The target was a DNA-deoxyinosine glycosylase from Flavobacteriaceae, a type of repair enzyme that removes hypoxanthine from DNA.

Target sequence: MKTSFQPLITNQTHSLFLGTLPSEKSLDKQQYYAHPQNKFWRLFYAVFNKTYEENYLKRIEFLQEKGFGLWDVLHTAEREGSLDTAIKNYELNDFEGLLKKYPSIKQLYFTSKQAYLWYYKHYKNNLEVALIVLASPSPANARLSYEQKLEDWKLKMKL

The binding site centred on a target helix bearing Lys113, Gln114, Tyr116, Leu117, Trp118, Tyr120 and Lys121, with Thr85 and the loop residue Arg143 nearby. A 65-residue minibinder met this surface mainly through its second and third helices.

Starting binder: MTDQERYKELKKELEALLKKHKAKGNKQKVTRIKVMLEMLEESEDNPEKLKSDLEMQEDFKKDFQ

Structure prediction before any mutation:
């Protein structure tokens, strides 16, 4: 059984980044996007033309200062075996409740197509938020270079 | 059946479903199928990701039958 982290959101958050579930490395470290080869944090800093910050808590402060939050689409899920082959017995996070509590959130940025498909299956366009799919920062997305991912993020985040 | 053979078969099925739902004007299903096709293309060269994506998409495909 894997459980997603608590959301990192403030009353100033206008945009929420969403994955499907934390990676194994993220669960081990209890940090969002902790895999050393995941480009999430480097891309985020590069979008704002800022030098990468090595300290996780300072990265969270910077992300929140820019009006962004962090969560995942699935609350809990099970996988059979040692490989990430199938999701079973899943529960989604309650986005209707979240968006009522934080009405300043107007954009959902999905960091994977899987996260978008899980969200859309259950919520479609029924909540008053924009749905935006970003080039995945995961090392599994080897088809795009770092520069192509950055170009995609700059275009879609409209900074 | 190998994961690559499953990939080719699933891609053909999704392309047929895309054409069907475009003809019906079902914009929500068209949007979902397009994202699924893009996801499969991105996973083609990554065996671990492909295996996971195939399992998920076989389940999601049922929504379009």
């Amino acid at each position: 059984m894997k459980t997603s982290f608590q959301p990192l959101i403030t009353n100033q958050t206008h945009s929420l980044f969403l994955g499907t579930l934390p990676s194994e490395k993220s669960l081990d470290k209890q940090q969002y996007y902790a895999h050393p080869q995941n480009k999430f944090w480097r891309l985020f800093y590069a979008v704002f033309n800022k030098t990468y910050e090595e300290n996780y808590l300072k990265r969270i402060e910077f992300l929140q200062e820019k009006g962004f939050g962090l969560w995942d689409v699935l609350h809990t899920a099970e996988r059979e075996g040692s490989l990430d082959t199938a999701i079973k017995n899943y529960e989604l996070n309650d986005f209707e409740g979240l968006l009522k509590k934080y009405p300043s959130i107007k954009q959902l940025y999905f960091t994977s197509k899987q996260a978008y498909l899980w969200y859309y299956k259950h919520y479609k366009n029924n909540l008053e938020v924009a749905l935006i799919v970003l080039a995945s920062p995961s090392p599994a997305n080897a088809r795009l270079s770092y520069e192509q991912k950055l170009e995609d993020w700059k275009l879609k985040m409209k900074l | 059946m190998t994961d690559q053979e499953r990939y080719k078969e699933l891609k053909k099925e999704l392309e047929a479903l895309l054409k069907k739902h475009k003809a019906k004007g079902n914009k929500q299903k068209v949007t979902r199928i397009k994202v699924m096709l893009e996801m499969l293309e991105e996973s083609e060269d990554n065996p671990e990701k492909l295996k996971s994506d195939l399992e998920m998409q076989e389940d999601f495909k049922k929504d379009f039958q």

None of these binders was made or tested, and all structures and binding effects are predictions. Each variant was built from and compared with the reference, the best design up to that point. All mutations were in the binder.

## Variant 1: E38M

Glu38, in the binder's second helix, lay against the target's Lys113. With methionine there, predicted affinity was lower. Met38 still touched the lysine, so the likely cost was losing a negative charge beside a positive one.

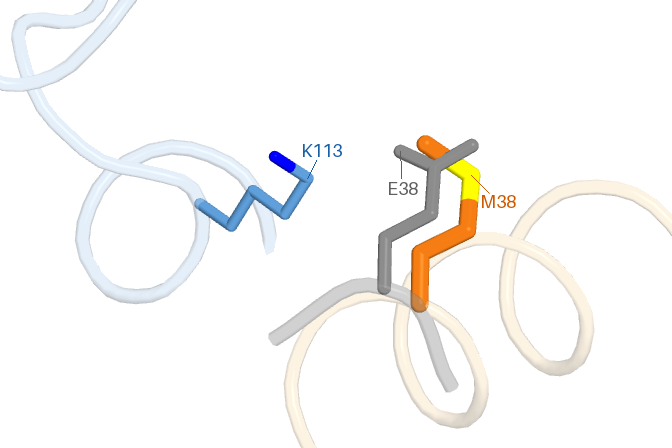
E38M beside target Lys113, with the old side chain gray, the new one orange and target residues blue. The close-ups each come from a single predicted structure, whose polar contacts are dashed; the discussion ignores those that don't recur across predictions.

## Variant 2: R32K/K49E/E55Q

Arg32, in the second helix, rested on the target's Tyr120, close to the like charge of Lys121. In the third helix, Lys49 grazed the target's Ala140 and Glu55 contacted its Thr85. The variant scored below the reference. Lys32 met Tyr116 and Tyr120, Glu49 remained marginal, and Gln55 left Thr85 to brush Leu83 and Ala86. That lost contact may have mattered, but the mutations could not be judged separately.

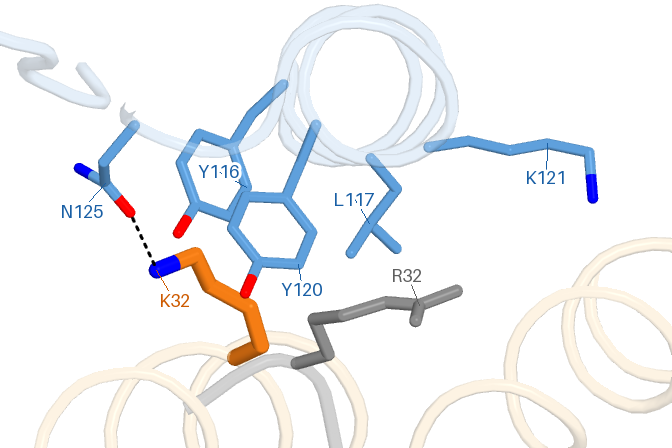
R32K with target Tyr116, Leu117, Tyr120, Lys121 and Asn125.

## Variant 3: F60V

The binder's Phe60, in the third helix, sat against the target's Leu117, Trp118 and Lys121. Valine reduced predicted binding. The pose was too uncertain to assign new contacts, though so short a side chain probably could not cover the same surface.

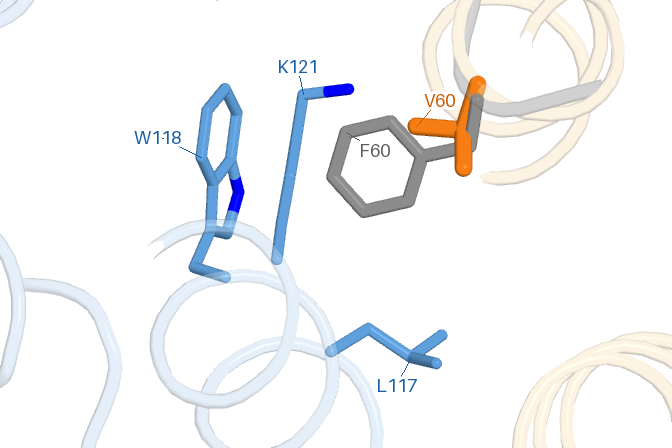
F60V laid onto the earlier design's pose, with target Leu117, Trp118 and Lys121.

## Variant 4: F60E

Glutamate replaced the same ring on the target's Leu117, Trp118 and Lys121, and the result was a predicted loss. Glu60 formed a salt bridge with Lys121 but gave up the nonpolar packing, which an exposed ion pair apparently could not replace.

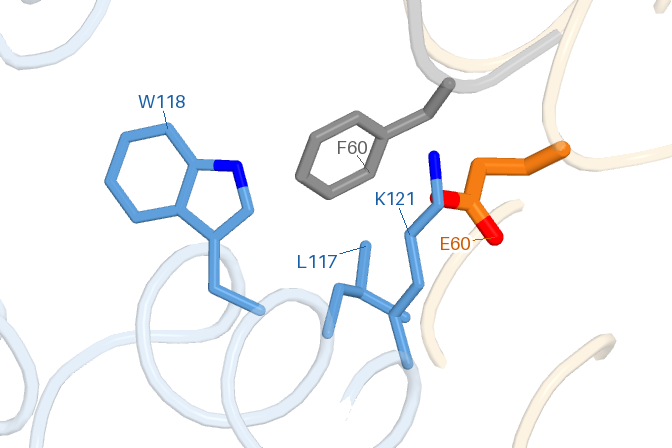
F60E with target Leu117, Trp118 and Lys121.

## Variant 5: S52Q

Ser52, in the third helix, hydrogen-bonded to the backbone of the target's Asp84. The glutamine variant was predicted to bind worse. Gln52 lay against Leu83 and Thr85 and hydrogen-bonded to the latter. Perhaps the short serine's backbone bond was worth more than these contacts from a flexible side chain.

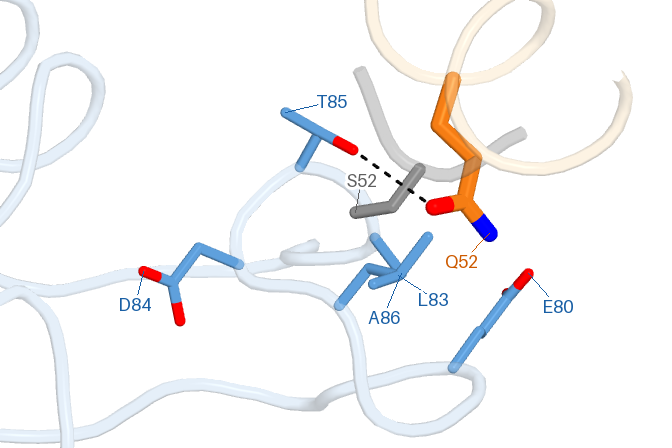
S52Q with target Glu80, Leu83, Asp84, Thr85 and Ala86.

## Variant 6: E42L

Glu42, in the second helix, touched the target's Lys113 and Arg143 and formed a salt bridge with the lysine. Leucine brought a large predicted loss, and the complex could not be modelled reliably. Removing an acid from between these basic residues probably cost an important electrostatic anchor.

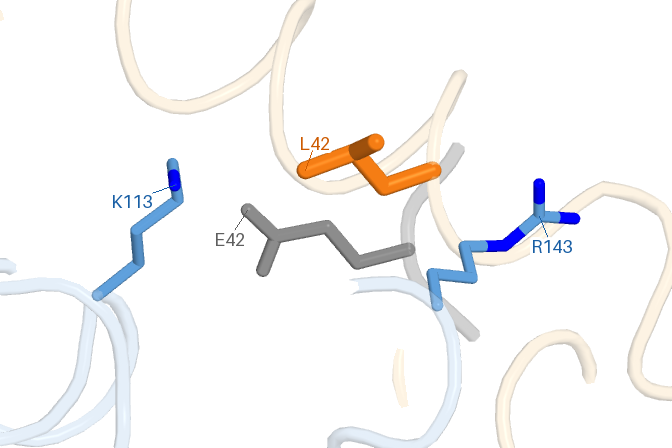
E42L with target Lys113 and Arg143.

## Variant 7: V30A/M39Q/S52A

In the binder, Val30 had no persistent target contact, Met39 lay across the target's Lys113 and Gln114, and Ser52 bonded to the Asp84 backbone. Predicted affinity fell. Ala30 stayed out of contact, Gln39 retained only Lys113, and Ala52 just brushed Thr85. Either the reduced packing at 39 or the missing hydroxyl at 52 could have contributed.

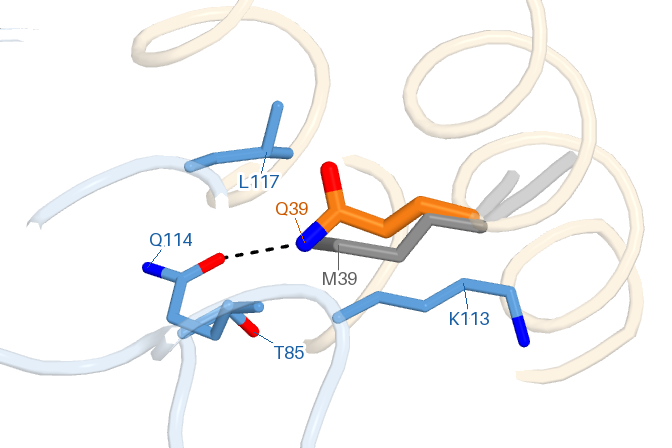
M39Q with target Thr85, Lys113, Gln114 and Leu117.

## Variant 8: R32F

Phenylalanine replaced the binder's Arg32, which had leaned on the target's Tyr120 near Lys121. Predicted binding improved. Phe32 nestled against Tyr116, Leu117 and Tyr120, probably helping both by covering this aromatic, nonpolar patch and by removing charge repulsion. R32F was carried forward.

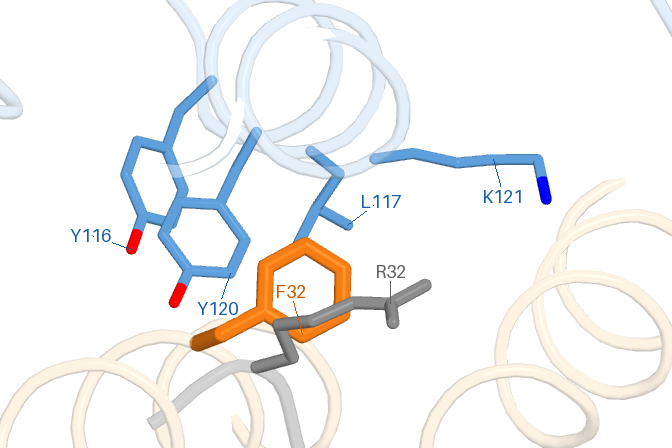
R32F with target Tyr116, Leu117, Tyr120 and Lys121.

## Variant 9: Q28W/E38A/F60T

Gln28, in the second helix, touched the target's Tyr120 and Asn125, while Glu38 met Lys113 and Phe60 covered Leu117, Trp118 and Lys121. This combination scored far below the reference. Trp28 contacted Tyr120 and Lys124, Ala38 still touched Lys113, and Thr60 had no lasting partner. New links from the binder's Asp45 to Arg143 and Ser52 to Thr85 did not compensate. Losing the acid at 38 and the ring at 60 fitted earlier predicted losses, leaving the effect of Trp28 unknown.

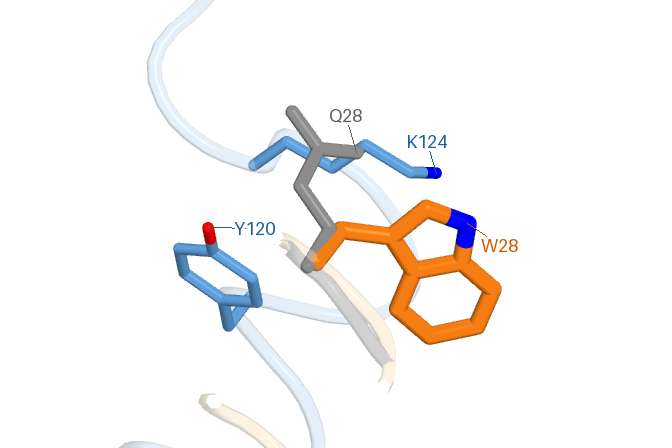
Q28W with target Tyr120 and Lys124, the old binder laid onto the new pose.

## Variant 10: F60Y

This mutation added a hydroxyl to the ring lying on the target's Leu117, Trp118 and Lys121, and it gave a predicted gain. Tyr60 kept Leu117 and Lys121 but not Trp118, and the binder's Met56 shifted from Trp118 to Leu117. No new hydrogen bond explained the gain, though the ring may have sat more favourably. F60Y joined R32F in the reference.

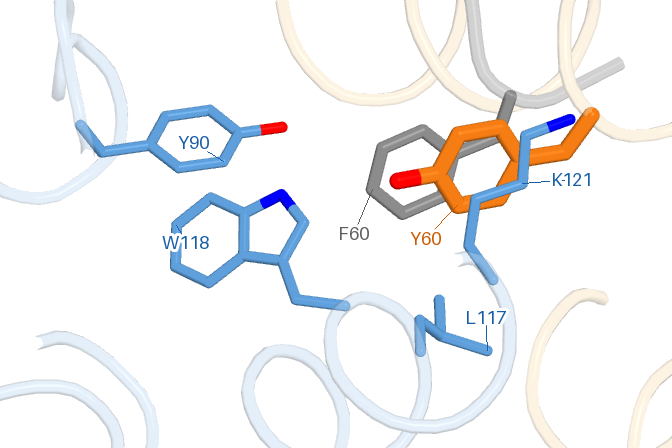
F60Y with target Tyr90, Leu117, Trp118 and Lys121.

## Variant 11: E38Q/M39F/Y60L

The binder's Glu38 had contacted the target's Lys113, Met39 had touched Lys113 and Gln114, and Tyr60 had rested on Leu117 and Lys121. Predicted affinity was much lower. Yet Gln38, Phe39 and Leu60 kept those partners, and Phe39 also reached Leu117. Elsewhere, the binder's Glu42 gained contact with Lys113, Met56 with Trp118, and Asp59 formed a salt bridge with Lys121. The contacts did not explain the drop; lost charge, crowding and the missing ring at 60 were all possible causes.

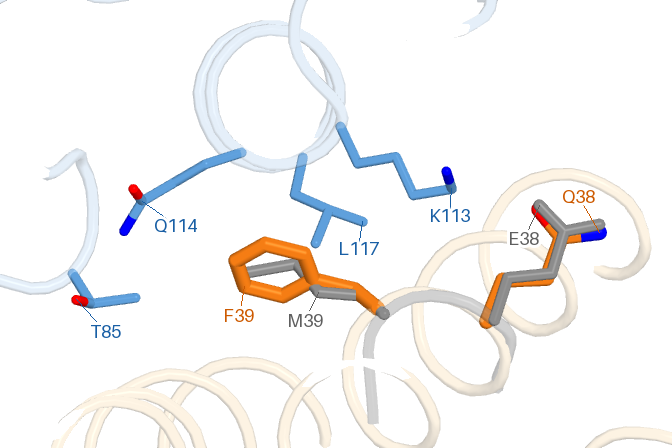
M39F and E38Q with target Thr85, Lys113, Gln114 and Leu117.

## Variant 12: T31N

Thr31, in the second helix, only skimmed the target's Tyr116. Asparagine left predicted binding essentially unchanged. Asn31 hydrogen-bonded to Tyr116, but that bond may merely have replaced one to water. The mutation was not kept.

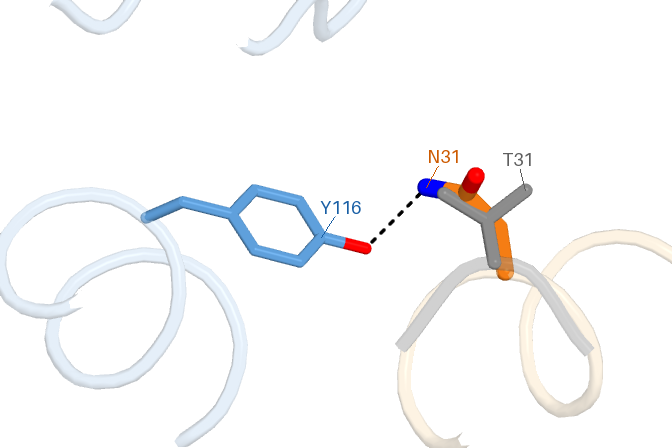
T31N beside target Tyr116.

## Variant 13: E48M

Glu48, in the third helix, had no regular partner on the target. With methionine, the design scored about level with the reference, which was retained. Met48 made only glancing contact with the target's Thr85, probably too little to matter.

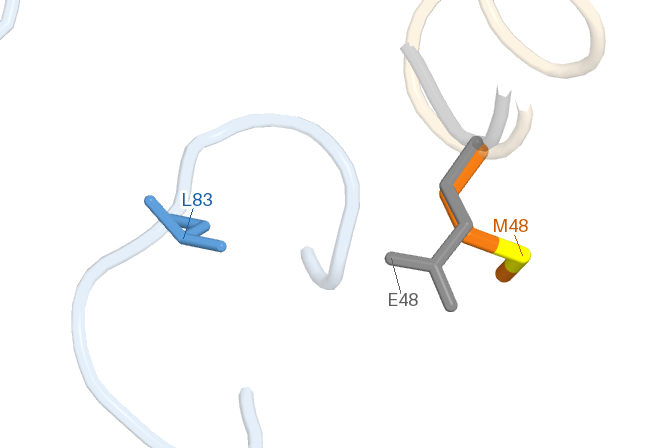
E48M near target Leu83.

## Variant 14: E48K

Lysine reversed the charge of the same unengaged binder glutamate. Again predicted affinity hardly moved, and the reference stood. Lys48 found no stable partner, suggesting that this position lay outside the working interface.

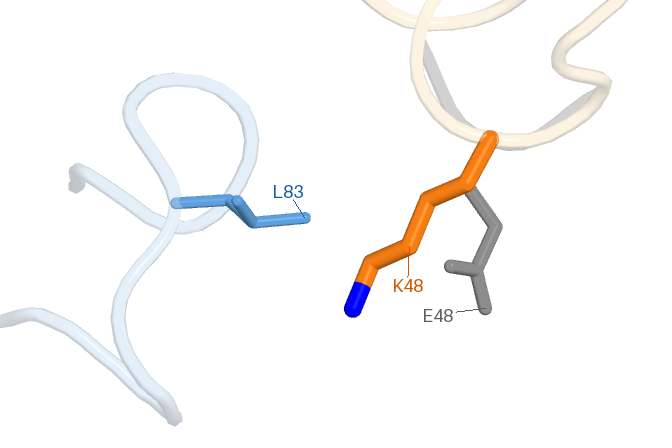
E48K near target Leu83.

## Variant 15: Y60W

Tryptophan enlarged the binder's ring on the target's Leu117 and Lys121. The variant was predicted to bind worse. Trp60 additionally reached Trp118, while the binder's Met39 gained contact with Leu117 and Met56 lost it. The bulkier ring may have disturbed neighbouring packing.

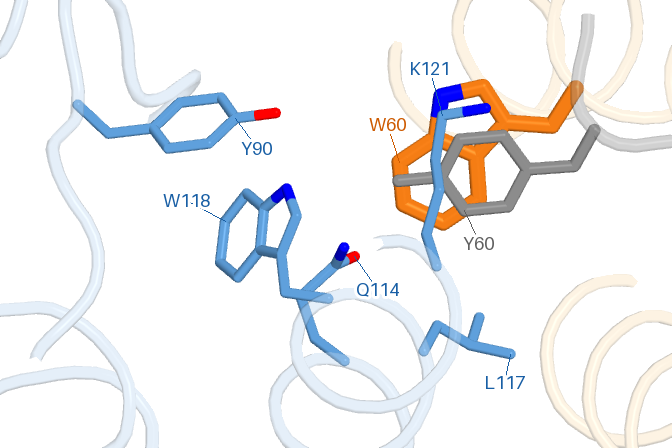
Y60W with target Tyr90, Gln114, Leu117, Trp118 and Lys121.

## Variant 16: M56Q

Met56, in the third helix, lay against the target's Gln114 and Leu117. Glutamine raised predicted affinity. Gln56 hydrogen-bonded to Gln114, and the binder's Met39 took up contact with Leu117. The polar target residue thus gained a matching partner while the leucine stayed covered, a plausible reason for the improvement. M56Q entered the reference.

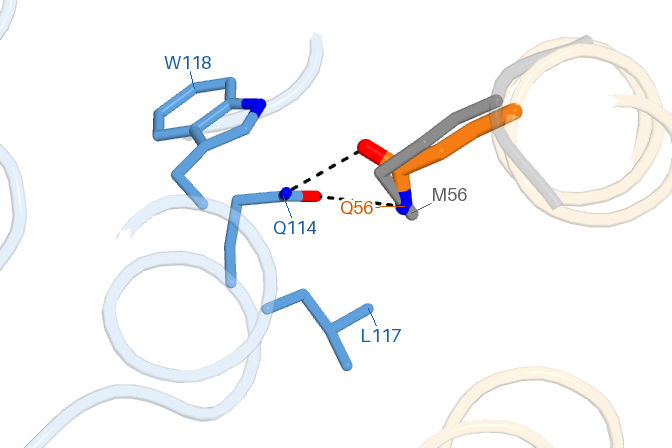
M56Q with target Gln114, Leu117 and Trp118.

## Variant 17: M39K

The binder's Met39 now spanned the target's Lys113, Gln114 and Leu117. Changing it to lysine sharply reduced predicted binding. Lys39 still touched Lys113 and Gln114, even hydrogen-bonding to the latter, but lost Leu117. Placing a positive charge beside Lys113 while giving up nonpolar contact was the likely cause.

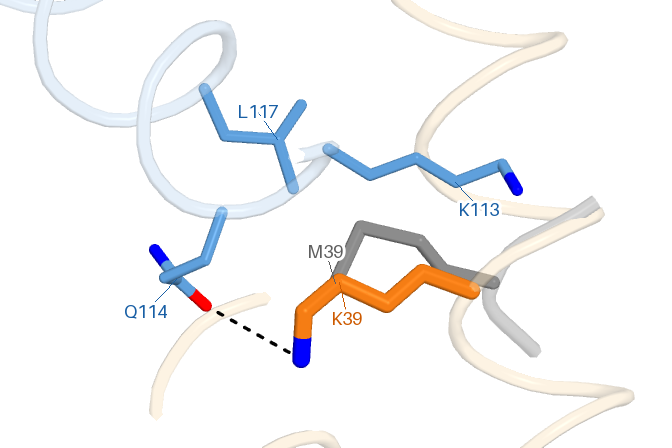
M39K with target Lys113, Gln114 and Leu117.

## Variant 18: Q28H/T31Q/D59E

In the binder, Gln28 touched the target's Tyr120 and Asn125, Thr31 grazed Tyr116, and Asp59 in the third helix had no consistent partner. The variant scored above the reference, and all three mutations were kept. His28 retained the same neighbours and Glu59 remained unengaged. Gln31 lay against Tyr116 and hydrogen-bonded both to it and to the backbone of Leu131. Its longer reach than Asn31 offered a plausible explanation, but no variant isolated its contribution.

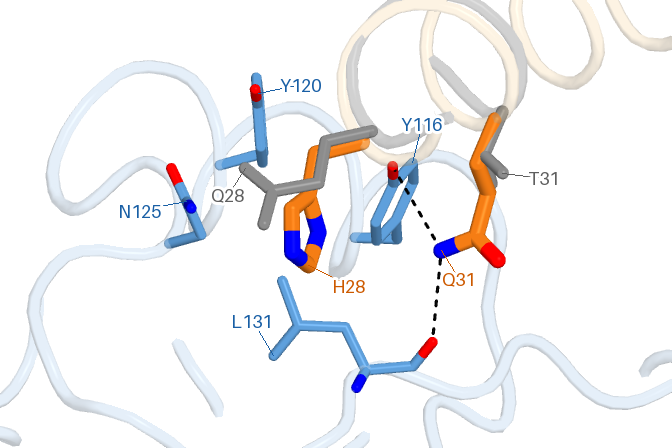
Q28H and T31Q with target Tyr116, Tyr120, Asn125 and Leu131.

## What the target wanted

The best design carried Q28H/T31Q/R32F/M56Q/D59E/F60Y. It was predicted to bind far better than the starting binder, and its interface was modelled with confidence.

Final binder: MTDQERYKELKKELEALLKKHKAKGNKHKVQFIKVMLEMLEESEDNPEKLKSDLEQQEEYKKDFQ

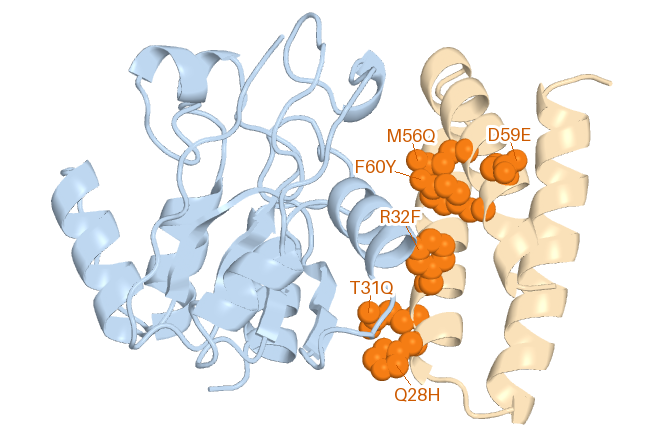
The final complex, with the target pale blue, the binder pale orange and side chains that differ from the start as orange spheres.

The predictions favoured a nonpolar centre around the target's Leu117. The binder covered it with Phe32, which also met Tyr116 and Tyr120, along with Met39, Tyr60 and the never-varied Val35 and Met36. Position 32 did better with phenylalanine than arginine. At 60, tyrosine was preferred to phenylalanine and tryptophan, while valine and glutamate fell below phenylalanine.

Around that centre, the models favoured acids facing the target's basic residues: Glu38 at Lys113, and Glu42 at Lys113 and Arg143. The unvaried Asp63 likewise paired with Lys121. Glutamine suited position 56 opposite the target's Gln114, and possibly position 31 beside Tyr116 and the Leu131 backbone. Serine was preferred to glutamine at 52, and position 48 appeared indifferent.

The changes to avoid, by these predictions, were removing the acids at 38 or 42, putting a positive charge at 39, and shrinking or enlarging the ring at 60. An added hydrogen bond or salt bridge brought no predicted gain when it left nonpolar target surface less well covered.